# Reshaping a minibinder against archaeal ribosomal protein eS17

Target, small ribosomal subunit protein eS17 from Archaea: MGKVRPKLIKNIAKELLELYPDRFTTDFETNKRLVQLLTDIRSKKLRNRVAGYITHLVKLRMRAREAEERAAIEAGSGITGPEVSSGATAGSGPE

Starting binder: DNAYYYLYLIFKSGDKEKLKEKFQEFFDSIKSDEDAWREKLEEVGYDEDPEINEFEVRMEMVGEIEDIVDEEVDDEDEIDEIRNLIMDVILELN

Co-folded model of the target and the binder:
């Protein structure tokens, strides 16, 4: 079996996101085409797995950014006193 | 394993909603089995983020199904369609 190693996929995906942080999206098909364009990976199976991982990481990054923006808006609204801080902020550690 | 072959047959049928249901059921059965879950995490590598652990186990399950696809399907275009469907399903479950 030509099993694709999970750590290899993770490392390639993280490296691509570091190299091209603004190119990848939450759309799997777009990311799959980008992986083909930006790499010399010849295995369709490996490209598919890398693109899937990238898509997941982009979704996680966008959720974190949205949570940070929401917290900043709540902090910037500033008219709420300490007694109104009852809401849970979205943190790291989604299920 | 017979469970992965069953999932492959659903993938081949193209029924995306049934695929999501049965993939999730099988994933949940693995996650609820402490020994099976530990074995999967050892294969993919522990991560401090539980969502990453779950996604990586789903990717390992995809690998098992893709191995069956590679053995059972000769048409390269059909193989590509099945792979894309599998990935769409696991990305929607997250």
């Amino acid at each position: 079996m030509g099993k694709v190693r999970p750590k290899l996929i993770k490392n390639i995906a993280k490296e691509l996101l570091e190299l091209y942080p603004d190119r990848f999206t939450t759309d799997f098909e777009t990311n799959k085409r980008l992986v083909q364009l930006l790499t010399d990976i010849r295995s369709k199976k490996l490209r598919n797995r890398v693109a899937g991982y990238i898509t997941h990481l982009v979704k996680l990054r966008m959720r974190a950014r949205e949570a940070e923006e929401r917290a900043a808006i709540e902090a910037g609204s500033g008219i709420t006193g300490p007694e109104v801080s009852s809401g849970a902020t979205a943190g790291s550690g989604p299920e | 394993d017979n469970a992965y072959y069953y999932l492959y047959l659903i993938f081949k049928s193209g029924d995306k909603e049934k695929l999501k249901e049965k993939f999730q059921e099988f994933f949940d059965s693995i996650k609820s089995d402490e020994d099976a879950w530990r074995e999967k995490l050892e294969e993919v590598g522990y991560d401090e983020d539980p969502e990453i652990n779950e996604f990586e186990v789903r990717m390992e399950m995809v690998g098992e199904i893709e191995d069956i696809v590679d053995e059972e399907v000769d048409d390269e275009d059909e193989i590509d369609e099945i792979r894309n469907l599998i990935m769409d399903v696991i990305l929607e479950l997250n």

Every structure and outcome here comes from computational prediction, and none was measured.

## 1. E56D and R83E

Introducing E56D and R83E into the binder increased its predicted affinity. On helix 4, the shorter D56 kept the salt bridge to target K10 and the hydrogen bond to target Y53, and now also lay against that lysine. On helix 5, R83 had leaned on target K45, which E83 only grazed. Removing a positive charge beside a lysine plausibly helped, though the swaps were not separated. Both were carried forward.

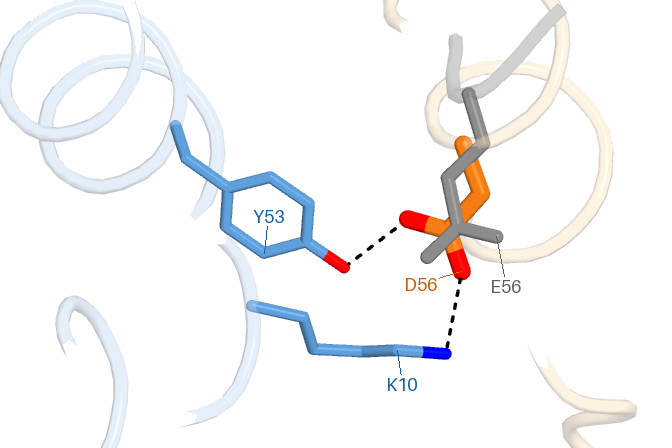
E56D beside target K10 and Y53, with the old side chain gray, the new one orange and target residues blue. These views use one predicted model apiece and draw its polar contacts as dashes; the description keeps to bonds found in a majority of the models.

## 2. E43T and E66M

With E43T and E66M engineered in, the binder was predicted to be about as tight a partner as before. Position 43, on helix 3, skimmed target K7 either way. M66 gave up contact with target K45 and the salt bridge to target R49, but binder E83 picked up that arginine, perhaps compensating. Neither swap was kept.

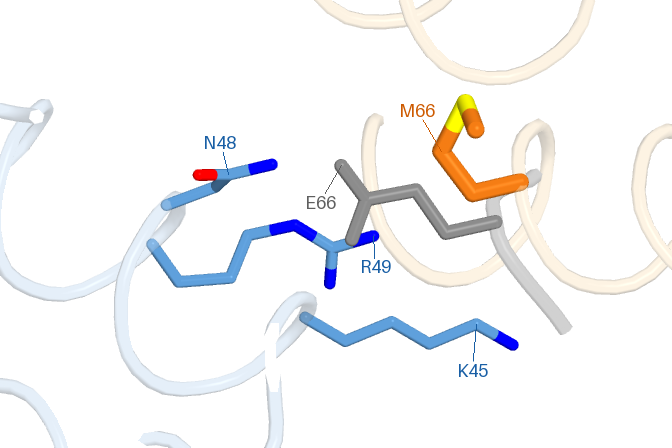
E66M with target K45, N48 and R49.

## 3. D56L and M87E

Carrying D56L and M87E, the candidate was expected to bind worse than the best design so far. It could not be placed reliably, so only the old contacts offered clues. Leucine could not reproduce the polar bonds of binder D56, and glutamate put a charge where M87 had nestled against target F28, R49 and G52.

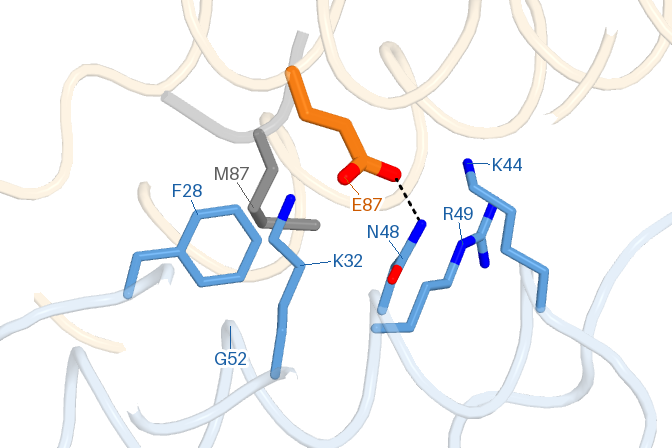
M87E with target F28, R49, G52 and nearby residues.

## 4. E51R and E83D

Under E51R and E83D, computed affinity hardly moved, and neither swap was retained. On helix 4, R51 still rested on target L60 but lacked the salt bridge to target R63, suggesting that this bridge was dispensable here. D83, like E83, only brushed target K45 and N48.

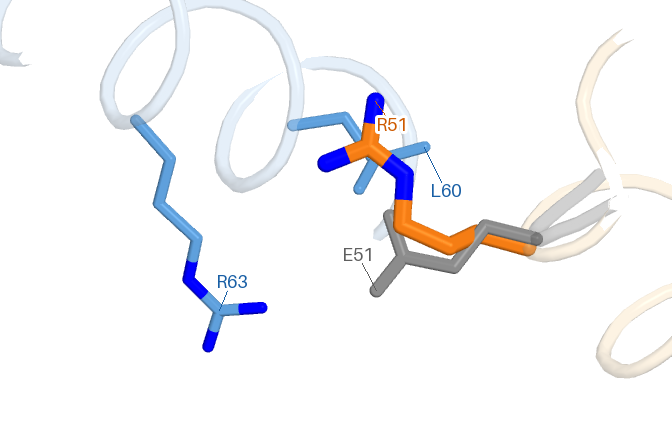
E51R with target L60 and R63.

## 5. E51N, E83Q and N84D

In the E51N, E83Q and N84D candidate, interaction with the target was predicted to be disfavoured. N51 let go of target L60 and R63, while D84 traded a hydrogen bond to target K32 for a place near the like-charged target E29. Either could have outweighed the new hydrogen bond from Q83 to target N48.

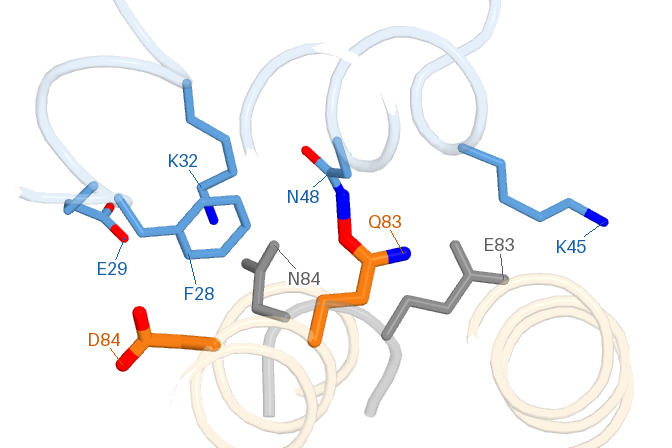
N84D and E83Q with target E29, K32, K45 and N48.

## 6. D56K and D70E

Introducing D56K and D70E greatly decreased predicted affinity and left no trustworthy model of the complex. The original helix 4 aspartates had paired with target K10 and K45, respectively. Facing a lysine with another lysine was the likelier problem, although the longer acid at position 70 could not be cleared of blame.

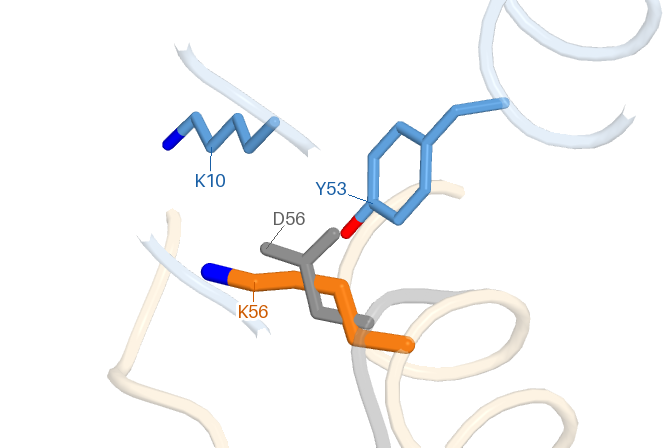
D56K with target K10 and Y53.

## 7. E60D and D80S

With E60D and D80S built in, the modelled binder remained an essentially unchanged partner. Shortening E60 weakened its contact with target P6, and S80 lost an already faint touch on target K44. Neither contact seemed to matter much, and the swaps were dropped.

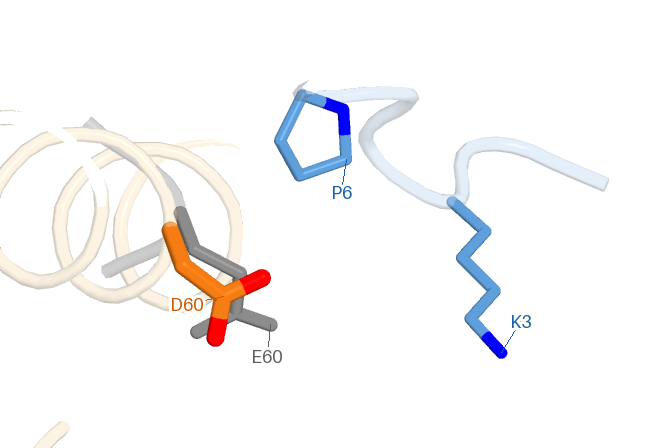
E60D with target K3 and P6.

## 8. F55H and D80W

Carrying F55H and D80W, the candidate was predicted to bind worse than the best design so far. On helix 4, F55 had lain across target Y53 and H56. Histidine hydrogen-bonded to target H56 but left Y53 for L60, and binder M59 moved from target R49 to Y53. W80 reached target K32. Phenylalanine may suit this aromatic patch better, though the bulky tryptophan could also have contributed.

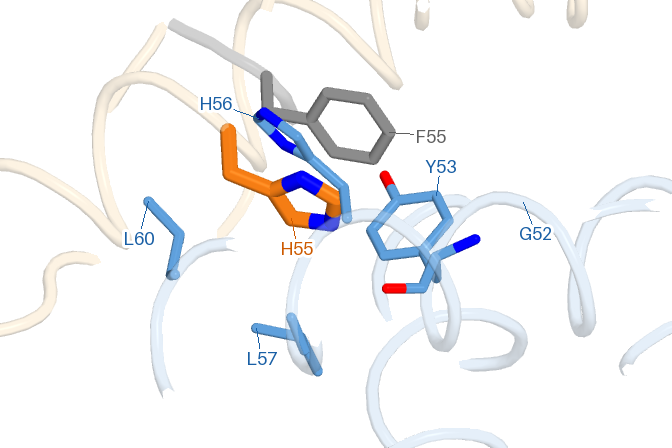
F55H with target Y53, H56, L60 and their neighbours.

## 9. E66Q, N84S and N94A

Under E66Q, N84S and N94A, predicted affinity stayed about level. Q66 held target R49 by a hydrogen bond instead of a salt bridge, S84 preserved the bond to target K32, and the terminal A94 drew back from target H56. Binder E83 gained a hydrogen bond to target N48. The polar network apparently absorbed these swaps, but none was kept.

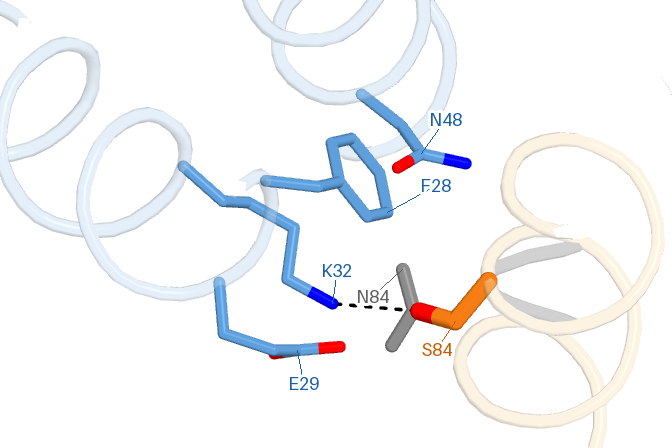
N84S with target F28, E29, K32 and N48.

## 10. L19A, N84S and D88E

With L19A, N84S and D88E, the predicted interaction was favoured, and this candidate became the best design so far. The contacts did not explain why. Position 19, on helix 2, stayed off the interface, and S84 simply kept the hydrogen bond to target K32. E88 even approached the like charge of target E29, while binder N94 slipped off target H56.

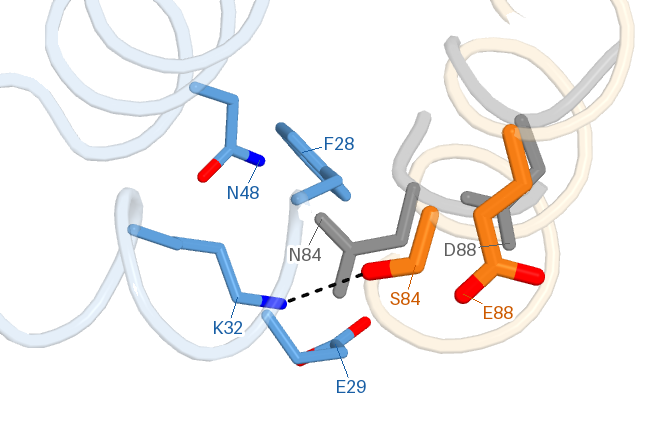
N84S and D88E with target F28, E29, K32 and N48.

## 11. E48W and E66M

Introducing E48W and E66M decreased computed affinity. The loop residue E48 had formed a salt bridge with target R5, as E66 had with target R49, and neither hydrophobic replacement found a lasting contact. E66M had been tolerated in candidate 2, so the cost may have come from losing E48, or from binder E83 not bridging to target R49 this time.

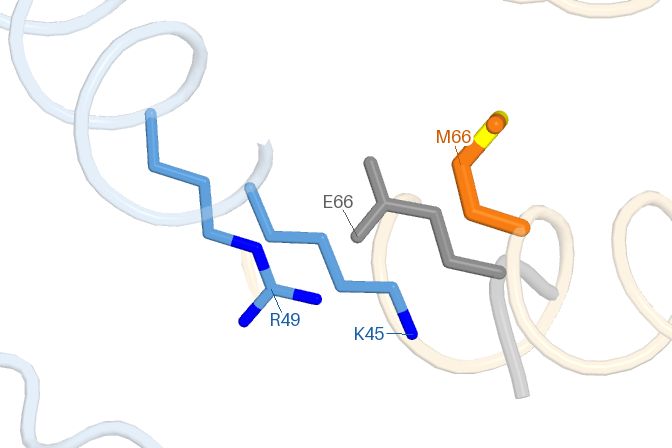
E66M with target K45 and R49.

## 12. V44D, D49E and L91M

Engineering in V44D, D49E and L91M made the binder a far looser partner in the prediction. D44 pressed closer to target P6, but the loop residue E49 lost its predecessor's salt bridge to target K10. On helix 5, M91 retained target F28, G52 and T55 but not H56. The whole binder shifted on the target, making blame hard to assign.

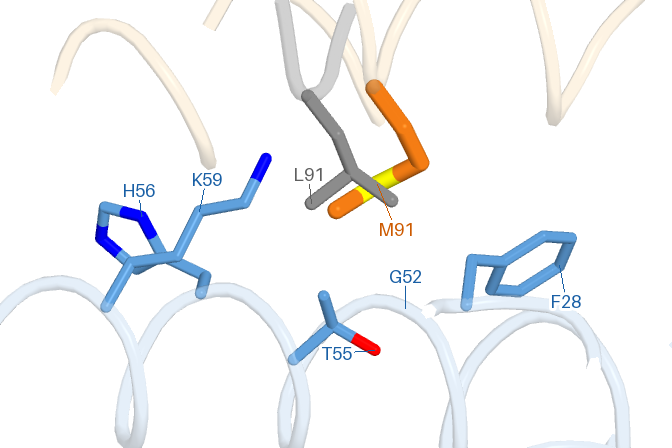
L91M with target F28, G52, T55, H56 and K59.

## 13. D56M, E83R and S84G

Carrying D56M, E83R and S84G, the candidate was expected to bind far worse than the best design so far. M56 lay against target P6, K10 and Y53 without aspartate's polar bonds. R83 returned a positive charge to the side of target K45, and G84 had no side chain to reach target K32. Lost bonds and charge repulsion probably added up.

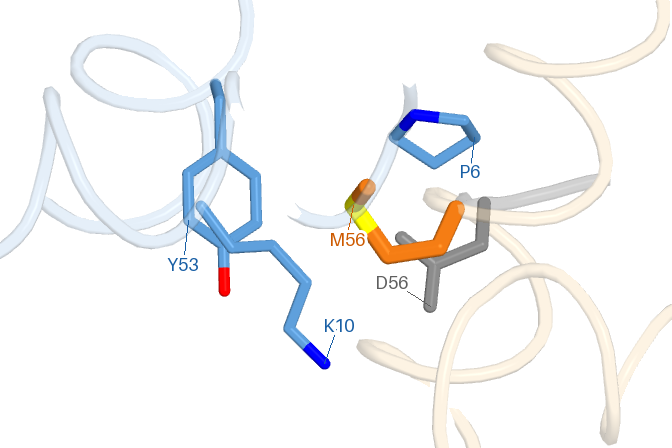
D56M with target P6, K10 and Y53.

## 14. D56E and I79S

Under D56E and I79S, predicted affinity moved downward. E56 still bonded to target K10 and Y53, and binder D47 also bridged to that lysine, so the contacts showed no obvious loss. The result fitted the preference for aspartate hinted at by candidate 1. However, position 79 had no stable target contact, and serine there might have weakened the binder's own fold.

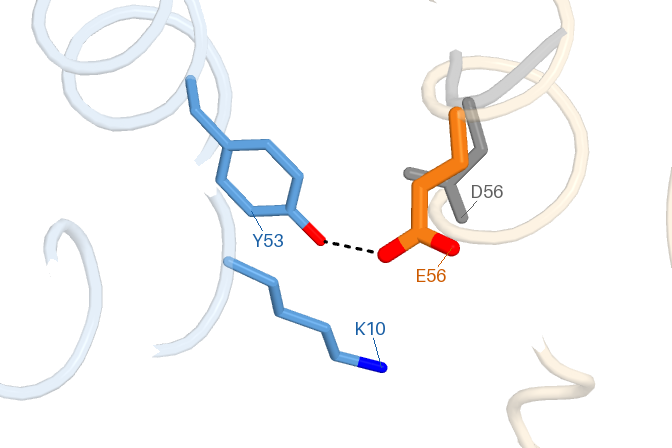
D56E with target K10 and Y53.

## 15. D56I, E66K and E83W

In the D56I, E66K and E83W candidate, the computed interaction was strongly disfavoured, and no dependable arrangement emerged. The swaps removed acids facing target K10, K45 and R49 and added a lysine, which probably spoiled the charge match with this basic surface.

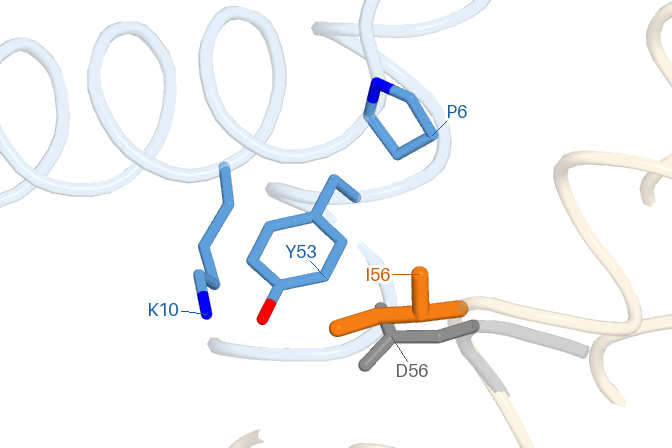
D56I with target P6, K10 and Y53.

## 16. E66D and E83D

Introducing E66D and E83D increased predicted affinity, and both were carried forward. E66 had bridged only to target R49, and E83 had merely grazed target K45. Now each aspartate formed salt bridges with both, and D83 added a backbone hydrogen bond with the arginine. Binder V62 also met target R49, while L91 lost its backbone bond with target K59.

The shorter acids seemed to fit together around this basic pair. E83D had brought no gain in candidate 4, alongside E51R, so its value may depend on its companions.

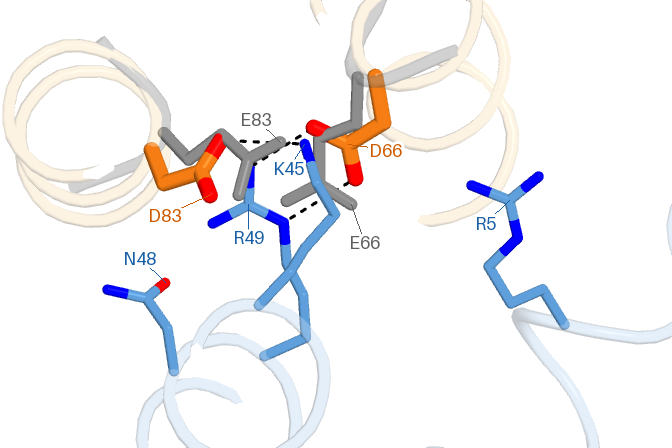
E66D and E83D with target R5, K45, N48 and R49, the old binder laid onto the new pose.

## 17. D67N, D70P and S84E

With D67N, D70P and S84E engineered in, the binder was modelled as a looser partner. N67 still touched target K3 but lost the salt bridge, and P70 gave up target K45, possibly also straining helix 4. E84 exchanged hydrogen bonds to target K32 and N48 for a salt bridge to that lysine, but sat near target E29, as the aspartate in candidate 5 had.

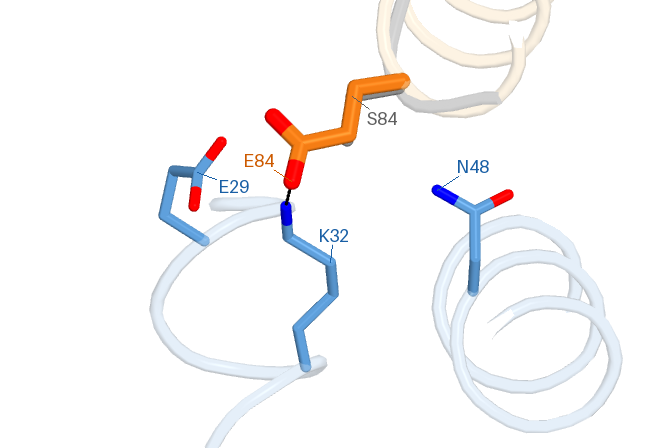
S84E with target E29, K32 and N48.

## 18. E51D, D67A and D83P

Carrying E51D, D67A and D83P, the candidate was predicted to bind far worse than the best design so far. D51 left target L60 and R63, binder I52 also came off that leucine, and A67 released target K3. P83 made a backbone hydrogen bond with target N48 but forfeited the bridges to K45 and R49. Proline, lacking an amide hydrogen, may also have disturbed helix 5.

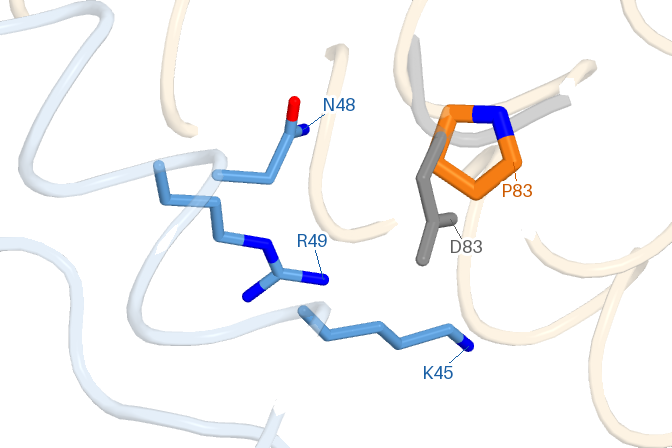
D83P with target K45, N48 and R49.

## 19. I52L and V62L

Under I52L and V62L, computed affinity fell. L52 contacted target Y53 and L57 instead of L60, while L62 stayed against target R49. Elsewhere, binder E51 lost its salt bridge to target R63, and D83 its bridge to target K45. Modest changes of shape on helix 4 apparently unsettled charge pairs beyond the swapped positions.

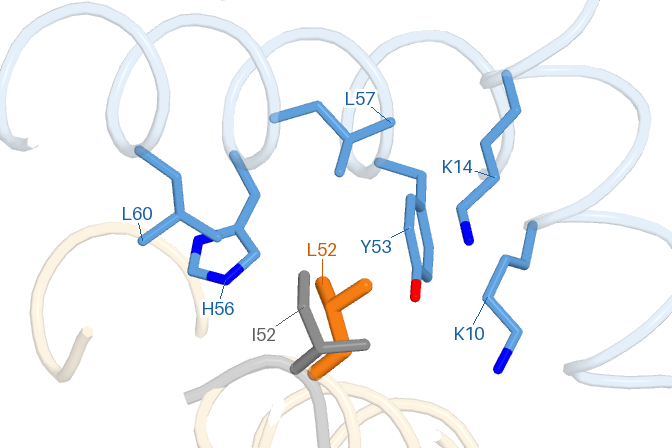
I52L with target Y53, L57, L60 and surrounding residues.

## What this target wants from a binder

Candidate 16 was the best overall, predicted to be far better than the start, and carried L19A, E56D, E66D, R83D, N84S and D88E.

Final binder: DNAYYYLYLIFKSGDKEKAKEKFQEFFDSIKSDEDAWREKLEEVGYDEDPEINEFDVRMEMVGEIDDIVDEEVDDEDEIDEIDSLIMEVILELN

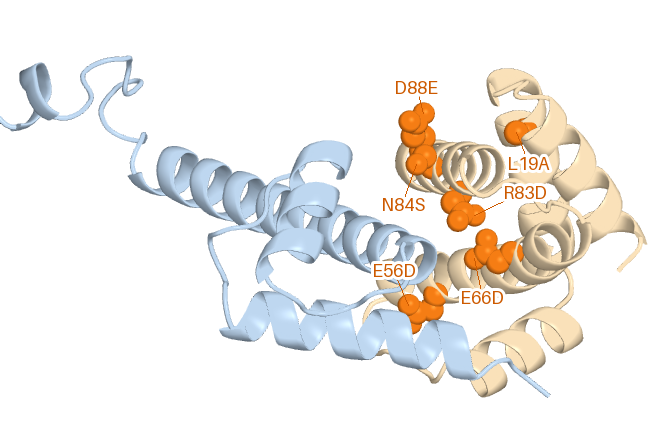
The final complex, with the target pale blue, the binder pale orange and side chains that differ from the start as orange spheres.

The predictions favour acids on binder helices 4 and 5, matched to the target's basic surface: aspartate at 56 for target K10 and Y53, and aspartates together at 66 and 83 for target K45 and R49. Binder D67 and D70 support them by pairing with target K3 and K45. Position 84 appears to suit a neutral hydrogen-bonding residue, serine or asparagine, facing target K32.

The predictions also favour keeping the binder's hydrophobic shapes: I52 against target L60, F55 against target Y53 and H56, and M87 and L91 over target F28 and G52. They argue against hydrophobic or basic residues at 56, positive charge facing target K45 and R49, acids at 84 or 87, and proline in the interface helices. Because every candidate combined swaps, each of these preferences remains an inference.